# Shaping a minibinder for ribonuclease P subunit p20

The target was human ribonuclease P protein subunit p20.

Target sequence: MAENREPRGAVEAELDPVEYTLRKRLPSRLPRRPNDIYVNMKTDFKAQLARCQKLLDGGARGQNACSEIYIHGLGLAINRAINIALQLQAGSFGSLQVAANTSTVELVDELEPETDTREPLTRIRNNSAIHIRVFRVTPK

Starting binder sequence: NFPPSITFTNVSPEVLKYIKKSFIKFFRKRRNGDGDDDDESDEELEKLFVIRPSSPSNKTFTIQ

The predicted pose of the binder on its target:
Amino acid sequence: MAENREPRGAVEAELDPVEYTLRKRLPSRLPRRPNDIYVNMKTDFKAQLARCQKLLDGGARGQNACSEIYIHGLGLAINRAINIALQLQAGSFGSLQVAANTSTVELVDELEPETDTREPLTRIRNNSAIHIRVFRVTPK
Amino acid sequence: NFPPSITFTNVSPEVLKYIKKSFIKFFRKRRNGDGDDDDESDEELEKLFVIRPSSPSNKTFTIQ
């Protein structure tokens, strides 16, 4: 079954989408930090949740505990990112707060022509992203 | 148990729909567990949380 159900992301394109095949998406990434978690739909949900919890709790004696983490989700992963943050907060008994912002992320696609008479094309399209800060607050 | 809440900034209407669906899914799961449950509509579940603008100039919302 072809993946024709995906919307064409071309806004300014004069291209015939039938004439091109997506070869790969070129990453448009910020540098990763130890407390940045990039969520995708292929990784086990409970594993991602446990990783986030481990970063916030630290090691066995709380060594290297992060006071905050950032959970990032793109497109379909937005729902998962929010659900991870909600579960962390719900299990924290008020010790964690969550603040999120959204942004538009440029996705760079490399399109391979179906015929050798055309040059490969790079296409830039926009997608929605969420960036969720989960941070510890301590009562005085 | 504390009710969950998240403050959102720079939210477009399109992304707000994703956010609402995520909260609905979260509340449906907490109420019914992992079982199937089609009895409640999304509109009824939306009543379980409130969307409050926190700073219109920054497009900041709190959902709880």
């Amino acid at each position: 079954m072809a993946e024709n159900r995906e919307p064409r992301g071309a806004v300014e394109a004069e291209l015939d989408p039938v004439e091109y095949t997506l070869r790969k998406r070129l990453p448009s990434r910020l540098p990763r930090r130890p407390n940045d978690i990039y969520v995708n739909m292929k990784t086990d949900f409970k594993a991602q949740l446990a990783r986030c919890q481990k970063l916030l709790d630290g090691g066995a004696r709380g060594q290297n505990a992060c006071s905050e983490i950032y959970i990032h989700g793109l497109g379909l992963a937005i729902n998962r990112a929010i659900n991870i943050a909600l579960q962390l907060q719900a299990g924290s008994f008020g010790s964690l707060q969550v603040a999120a912002n959204t942004s538009t992320v440029e996705l760079v696609d490399e399109l391979e022509p179906e015929t050798d008479t055309r040059e490969p094309l790079t296409r830039i399209r926009n997608n929605s992203a969420i960036h969720i800060r989960v941070f510890r607050v301590t009562p005085k | 148990n504390f009710p969950p809440s998240i403050t959102f900034t720079n939210v477009s209407p399109e992304v707000l729909k994703y956010i609402k669906k995520s909260f609905i899914k979260f509340f449906r799961k907490r109420r019914n567990g992992d079982g199937d449950d089609d009895d409640e509509s999304d509109e009824e579940l939306e009543k379980l949380f409130v969307i409050r603008p926190s700073s219109p100039s920054n497009k900041t919302f709190t959902i709880q």

All structures and all effects on binding were computed, not measured.

## The binder's helix and first strand

The first candidate combined Tyr18Met and Ser22Asn, and in terms of predicted binding it was a step backward from the starting design. In the binder's helix, Ser22 had hydrogen-bonded to target Asn79 and rested against Ile82, while Tyr18 had only grazed the surface nearby. The candidate could not be placed reliably on the target, leaving the role of each replacement unclear, and neither was kept.

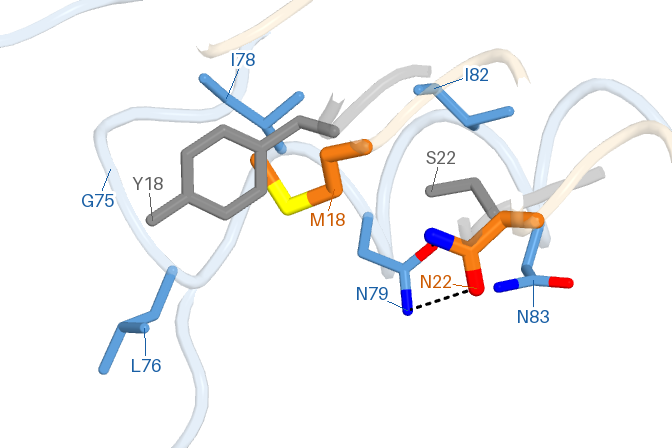
Ser22Asn and Tyr18Met, with old side chains in gray and new ones in orange, near target Gly75, Ile78, Asn79 and Ile82 in blue. Throughout, dashed lines are the polar contacts of just the one model drawn; only those that persist from model to model count as bonds in the text.

Together, Phe8Val, Thr9Ser and Tyr18Lys probably left the modelled hold on the target looser. The binder's first strand had paired with a target strand, with Thr9 bonding backbone to backbone with target Ala100 and Thr102, and Phe8 lying against target Ala100 and Ile130. Valine may have been too small for that hydrophobic patch, but there was no dependable structure to check. The starting design stayed.

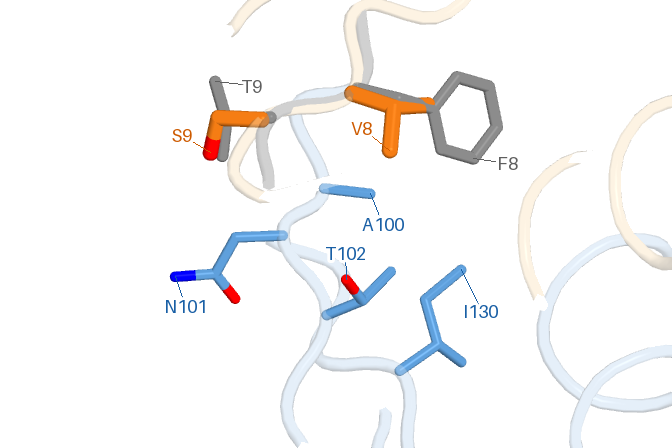
Thr9Ser and Phe8Val beside target Ala100, Asn101, Thr102 and Ile130.

According to the prediction, Phe2Pro, Tyr18Arg and Lys25Tyr made the binder far better at holding the target. Where Tyr18 had skimmed the surface, Arg18 hydrogen-bonded to the backbone of target Gly75 and leaned on Ile78, a plausible fit for arginine's long stem and polar tip. Binder Tyr25 settled against target Asn83, which lysine had hardly reached. Pro2 kept phenylalanine's contact with target Gly94 but lost Phe93. All three replacements were carried forward in the best design so far.

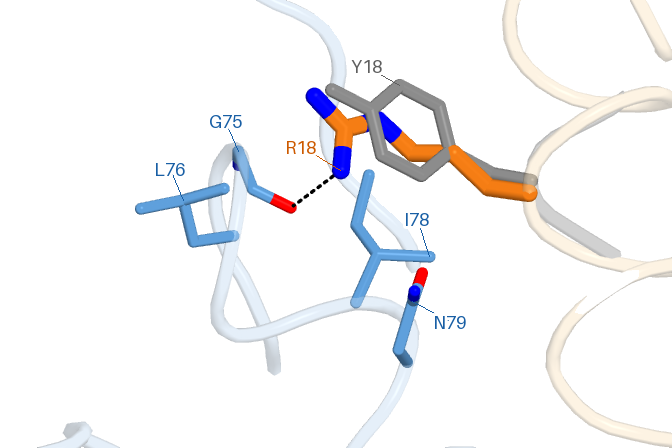
Tyr18Arg with target Gly75, Leu76, Ile78 and Asn79.

## The N-terminal loop

The binder bearing Asn1Gln and Pro4Leu was predicted to perform like the best design so far. Leu4 made fuller contact with target Gln89 and Ala90 than proline had, while Gln1 only brushed target Phe93, where asparagine had sat closely. These small shifts may have offset each other, and the pair was not retained.

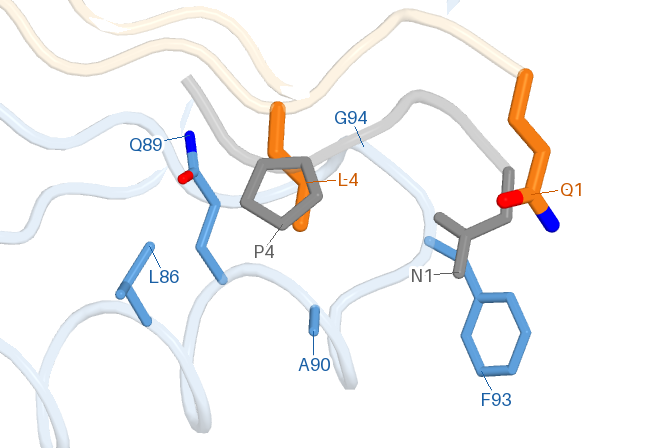
Pro4Leu and Asn1Gln near target Leu86, Gln89, Ala90 and Phe93.

Pro2Lys, Ser5Gln and Glu14His made computed binding much weaker. Lys2 lost proline's contact with target Gly94, position 5 lost its backbone hydrogen bond to target Gln89, and His14 gave up a faint contact with target Ser128. Binder Ile6 also came away from target Leu86, suggesting that the disturbance spread into the strand's hydrophobic packing. The candidate was dropped.

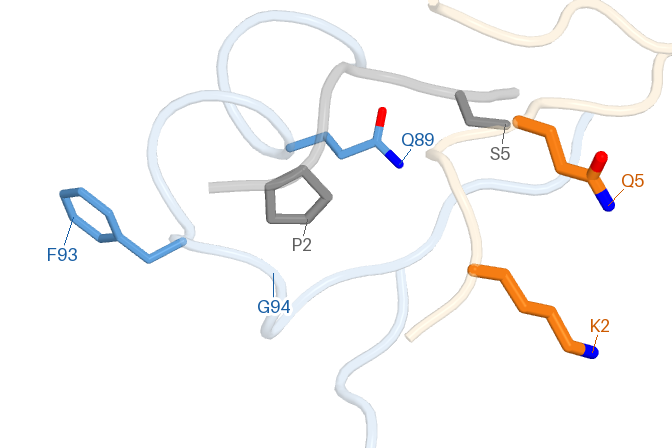
Ser5Gln and Pro2Lys with target Gln89, Phe93 and Gly94.

Compared with the best design so far, the binder carrying Asn1Gln and Arg31Lys showed a large loss of predicted affinity and was set aside. Asn1 had lain against target Phe93, Arg31 had no lasting partner on the target, and the new complex was too uncertain to interpret. The contacts do not explain so large a drop, especially as Asn1Gln had been tolerated alongside Pro4Leu.

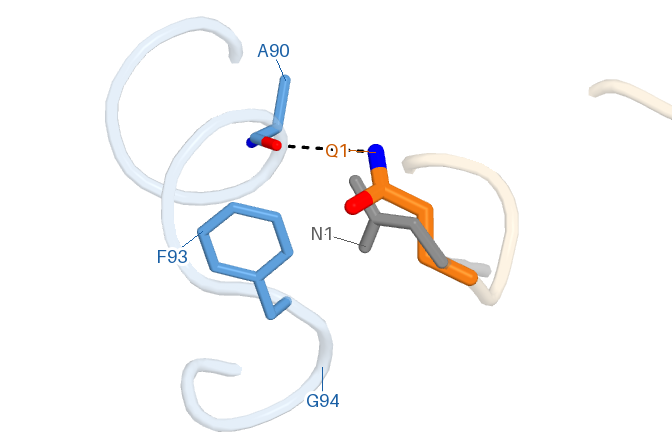
Asn1Gln near target Ala90, Phe93 and Gly94.

## Along the helix

For modelled binding, Arg30Trp was a step down from the best design so far and was not kept. Like arginine, tryptophan only grazed target Ala90, so its large ring found little to cover. Farther away, binder Thr9 lost hydrogen bonds to target Ala100 and Asn101, which may have outweighed new contacts made by binder Pro4 and Arg18.

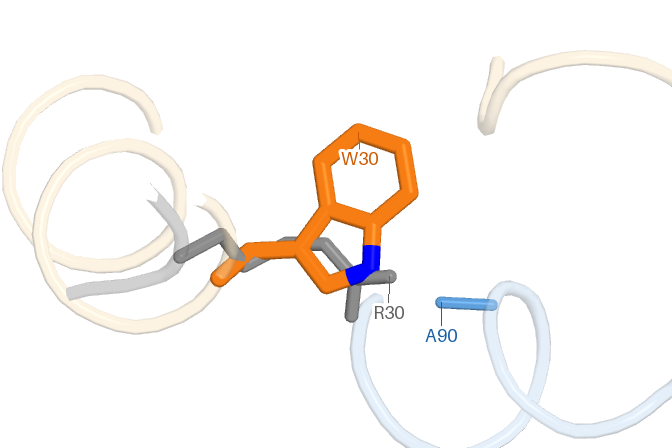
Arg30Trp beside target Ala90.

Phe26Leu left the binder's predicted grip far looser. Phe26 had covered Leu86 and Gln87 on the target's helix, and with leucine no trustworthy bound arrangement emerged. Because leucine is also hydrophobic, this single replacement suggests that the site needs the reach or flat face of an aromatic ring. Phe26 stayed.

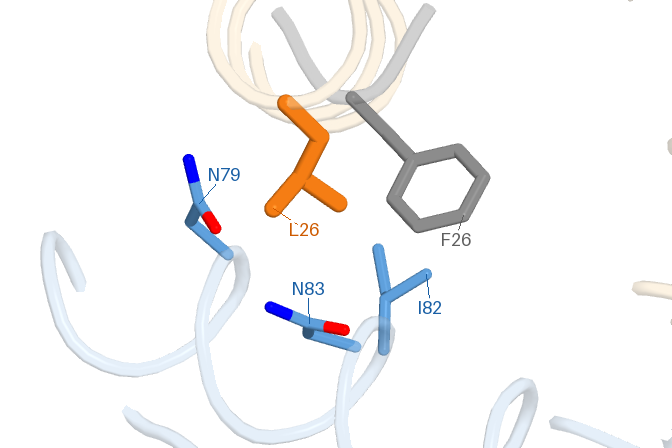
Phe26Leu, with the old binder laid onto the new pose, near target Asn79, Ile82 and Asn83.

By the calculation, Glu14Lys and Arg30Met made the binder no better or worse at holding the target. Position 14 brushed target Ser128 with either charge, and Met30 lost only arginine's marginal contact with target Ala90. Both positions seemed to lie at the rim of the interface, and neither replacement was adopted.

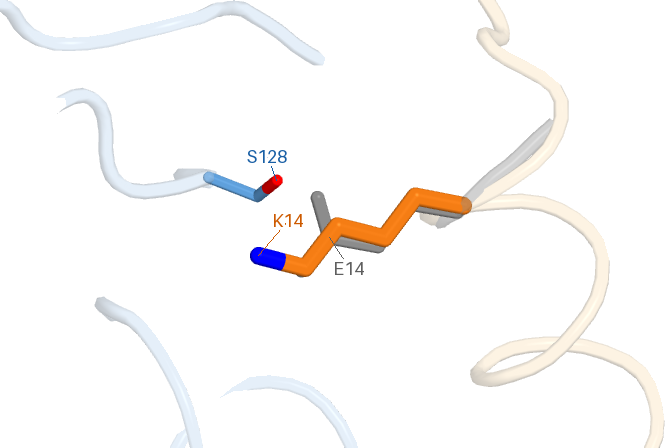
Glu14Lys beside target Ser128.

## The paired strands and neighboring helices

The candidate with Thr9Ser and Lys59Leu outperformed the best design so far in the prediction and took its place. Ser9 preserved the backbone pairing with target Ala100 and Thr102 and rested against Asn101, although threonine's side-chain hydrogen bonds were gone. Position 59, in the binder's third strand, had no persistent target contact before or after. The contacts offer no clear reason for the gain.

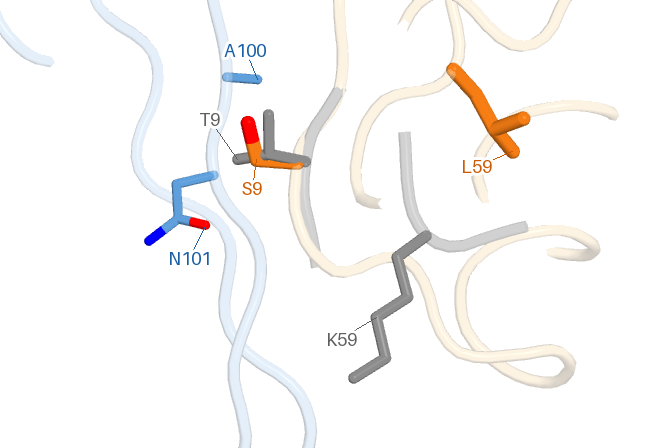
Thr9Ser and Lys59Leu, with target Ala100 and Asn101.

Phe23Trp and Asp39Gly made expected binding far weaker, and both were discarded. Binder Phe23 had pressed against target Leu86, whereas Asp39 sat in a loop with no steady hold on the target. The candidate had no well-defined position in the complex. Tryptophan may have been too bulky between the helices, though an effect of the more flexible loop could not be excluded.

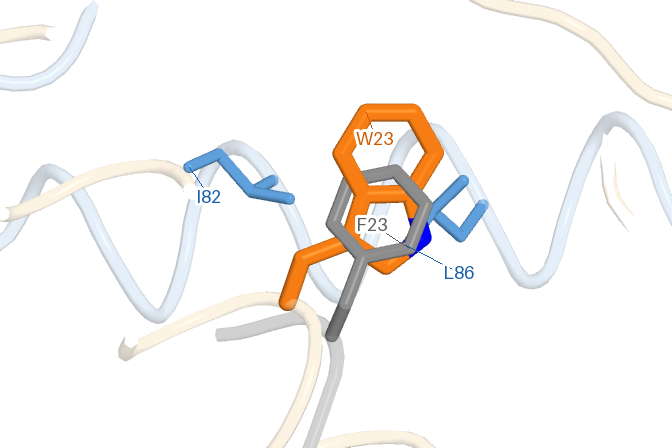
Phe23Trp with target Ile82 and Leu86.

Relative to the best design so far, the binder carrying Thr7Tyr, Val15Tyr and Arg18Met suffered a large loss of computed affinity. Thr7 had paired with the backbone of target Ala100, Val15 had touched target Thr102, and Arg18 had bonded to target Gly75. Methionine cannot donate that hydrogen bond, and two new rings could have crowded the interface, but no reliable structure was available to tell. None was kept.

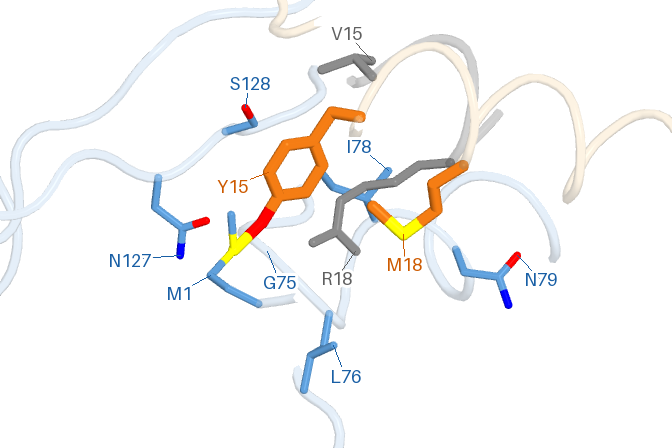
Val15Tyr and Arg18Met near target Gly75, Ile78, Asn79 and Ser128.

Arg18Tyr, which restored the starting residue, was a setback for predicted binding. Tyrosine lay against target Gly75, Leu76 and Ile78 but lacked arginine's hydrogen bond to the Gly75 backbone, and binder Pro4 and Ser5 lost their contacts with target Gln89. This isolated replacement showed that Arg18 contributed in its own right, perhaps because its bond anchored the helix better than packing alone. Arginine remained.

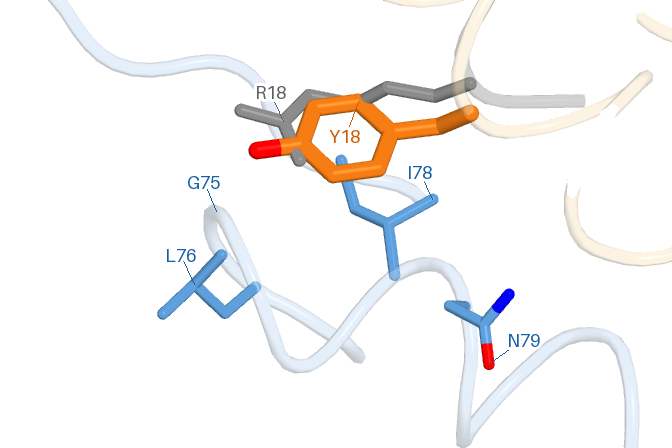
Arg18Tyr with target Gly75, Leu76, Ile78 and Asn79.

Asn1Gln and Ser9Thr left the modelled hold about as it was and were not carried forward. Gln1 lost a faint contact with target Phe93, while Thr9 kept the strand pairing and hydrogen-bonded to target Asn101. Serine thus showed no clear advantage over threonine, hinting that Lys59Leu had mattered in the earlier gain, although it was not tested alone.

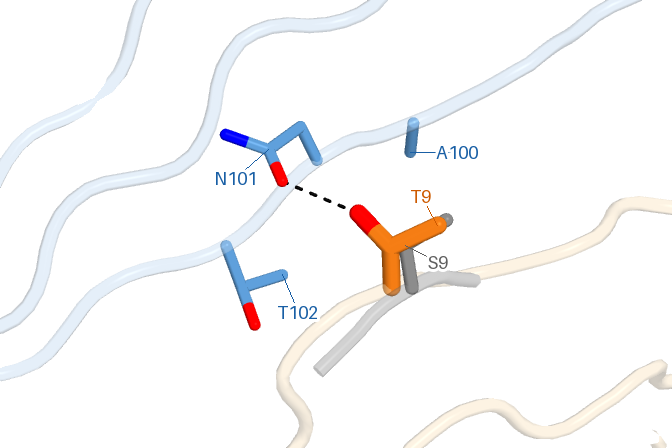
Ser9Thr beside target Ala100, Asn101 and Thr102.

The prediction rated the binder with Phe8Met slightly worse at holding the target, so Phe8 stayed. Methionine still reached target Ala100 and Ile130 but missed Ile82, and neighboring binder Ser9 lost its backbone pairing with target Thr102. The broad, rigid ring seemed better suited to bridging the target's helix and strands than a flexible chain.

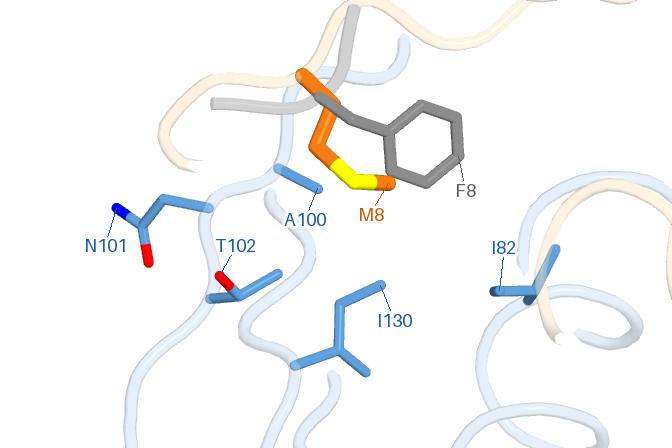
Phe8Met among target Ile82, Ala100, Thr102 and Ile130.

The binder bearing Ser9Ile matched the best design so far in the calculations and did not displace it. Isoleucine made the same backbone hydrogen bonds to target Ala100 and Thr102 and likewise rested on Asn101. Since a hydrophobic side chain served as well as a small polar one, this position apparently worked mainly through its backbone.

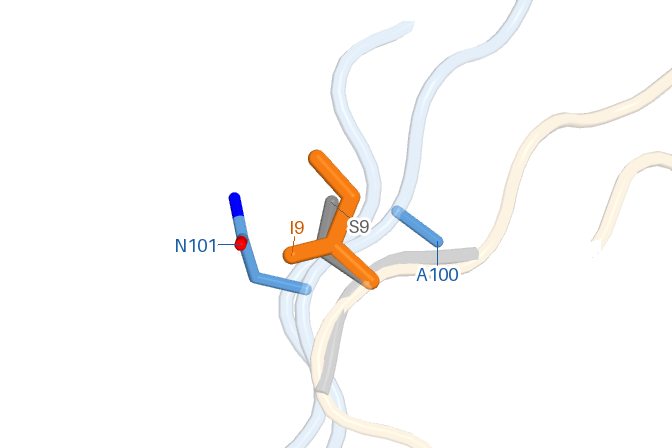
Ser9Ile beside target Ala100 and Asn101.

## The face of the target's helix

Phe26Tyr made no real difference to predicted binding and was not adopted. Tyrosine covered target Leu86 and Gln87 just as phenylalanine had. Set against the large loss with leucine, this supported the idea that the ring was what counted, with room for a hydroxyl group but no evident reward for it.

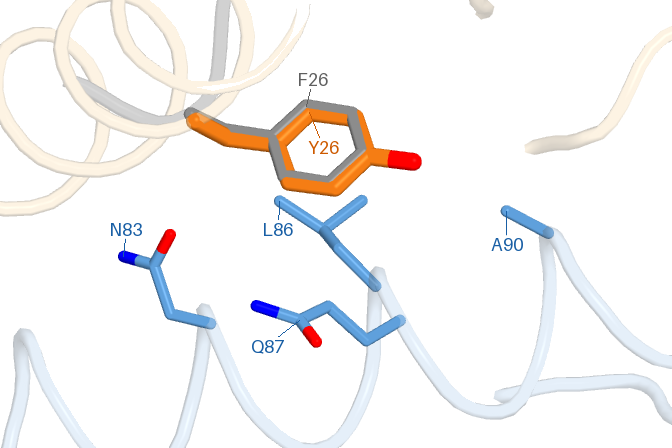
Phe26Tyr with target Asn83, Leu86, Gln87 and Ala90.

Against the best design so far, the binder carrying Val15Met showed a gain in computed affinity. Valine had contacted only target Thr102, whereas the longer methionine also reached target Ile78, plausibly filling space between the target's strand and helix. Binder Ser22 and Phe23 also gained packing against target Asn79 and Ile82, respectively. Met15 was carried forward.

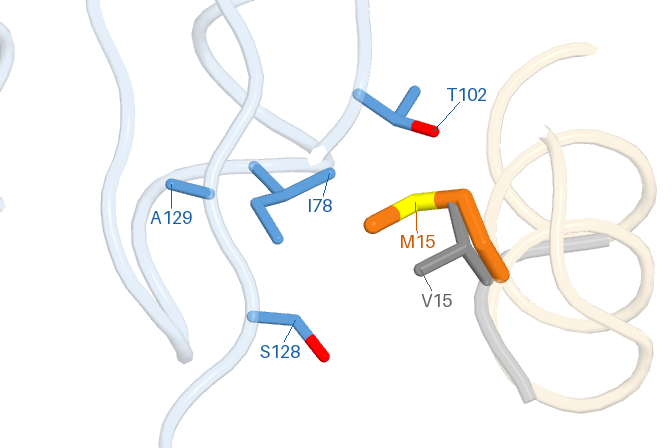
Val15Met among target Ile78, Thr102, Ser128 and Ala129.

In terms of predicted binding, Arg30Met, Arg52Gln and Ile63Val brought neither a gain nor a loss. Met30 traded a slight contact with target Ala90 for packing against Gln87, position 52 remained without a steady target partner, and Val63 lost isoleucine's light touch on target Leu86. These peripheral changes apparently added up to little and were not kept.

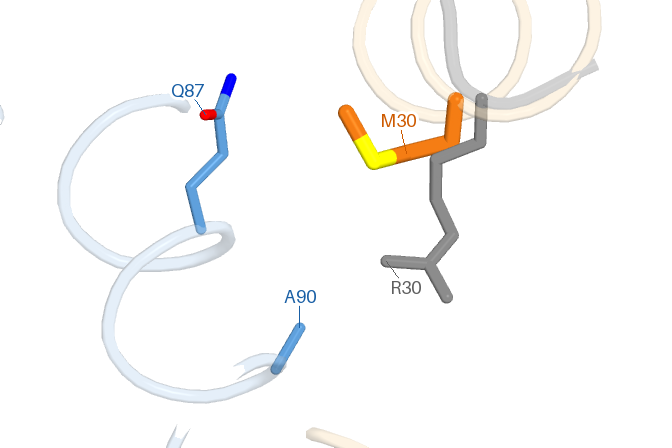
Arg30Met near target Gln87 and Ala90.

## The interface as a whole

The best design overall was the Val15Met candidate, which also carried Phe2Pro, Thr9Ser, Tyr18Arg, Lys25Tyr and Lys59Leu. It was predicted to bind far better than the starting design, and its interface was modelled with confidence.

Final binder sequence: NPPPSITFSNVSPEMLKRIKKSFIYFFRKRRNGDGDDDDESDEELEKLFVIRPSSPSNLTFTIQ

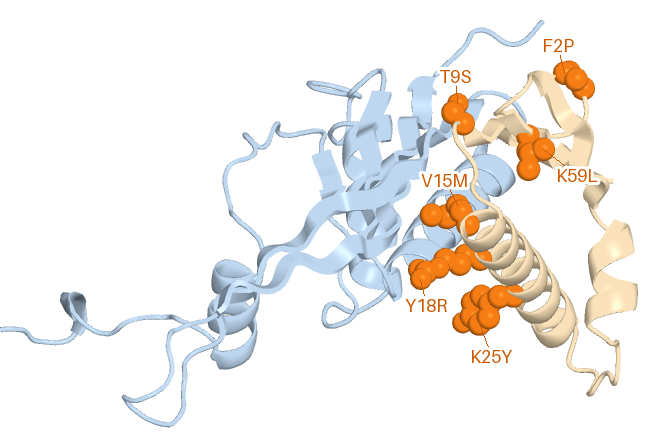
The final complex, with the target in pale blue, the binder in pale orange and side chains that differ from the start as orange spheres.

The predictions favor a binder that pairs a strand with the target's strand and lays a helix along its helix. On the binder's strand, positions 7 and 9 supply backbone hydrogen bonds to target Ala100 and Thr102, and position 9 accepts serine, threonine or isoleucine. Hydrophobic side chains complete this side: Ile6 against target Leu86 and Val98, and Phe8, slightly preferred to methionine, across target Ile82, Ala100 and Ile130.

On the binder's helix, the predictions favor methionine at 15 to span target Ile78 and Thr102, arginine at 18 to bond to the backbone of target Gly75, and phenylalanine or tyrosine at 26 over target Leu86 and Gln87. Between them, binder Ile19 and Phe23 cover the target's hydrophobic Ile82 and Leu86, while binder Ser22 and Tyr25 meet its polar Asn79 and Asn83, though none of these four was varied alone.

The clearest things to avoid are leucine at 26, tyrosine at 18 and tryptophan at 30. Larger residues at 5, 7, 22 and 23, tyrosine at 15 and lysine at 31 also deserve caution, although they appeared only in combinations that weakened predicted binding.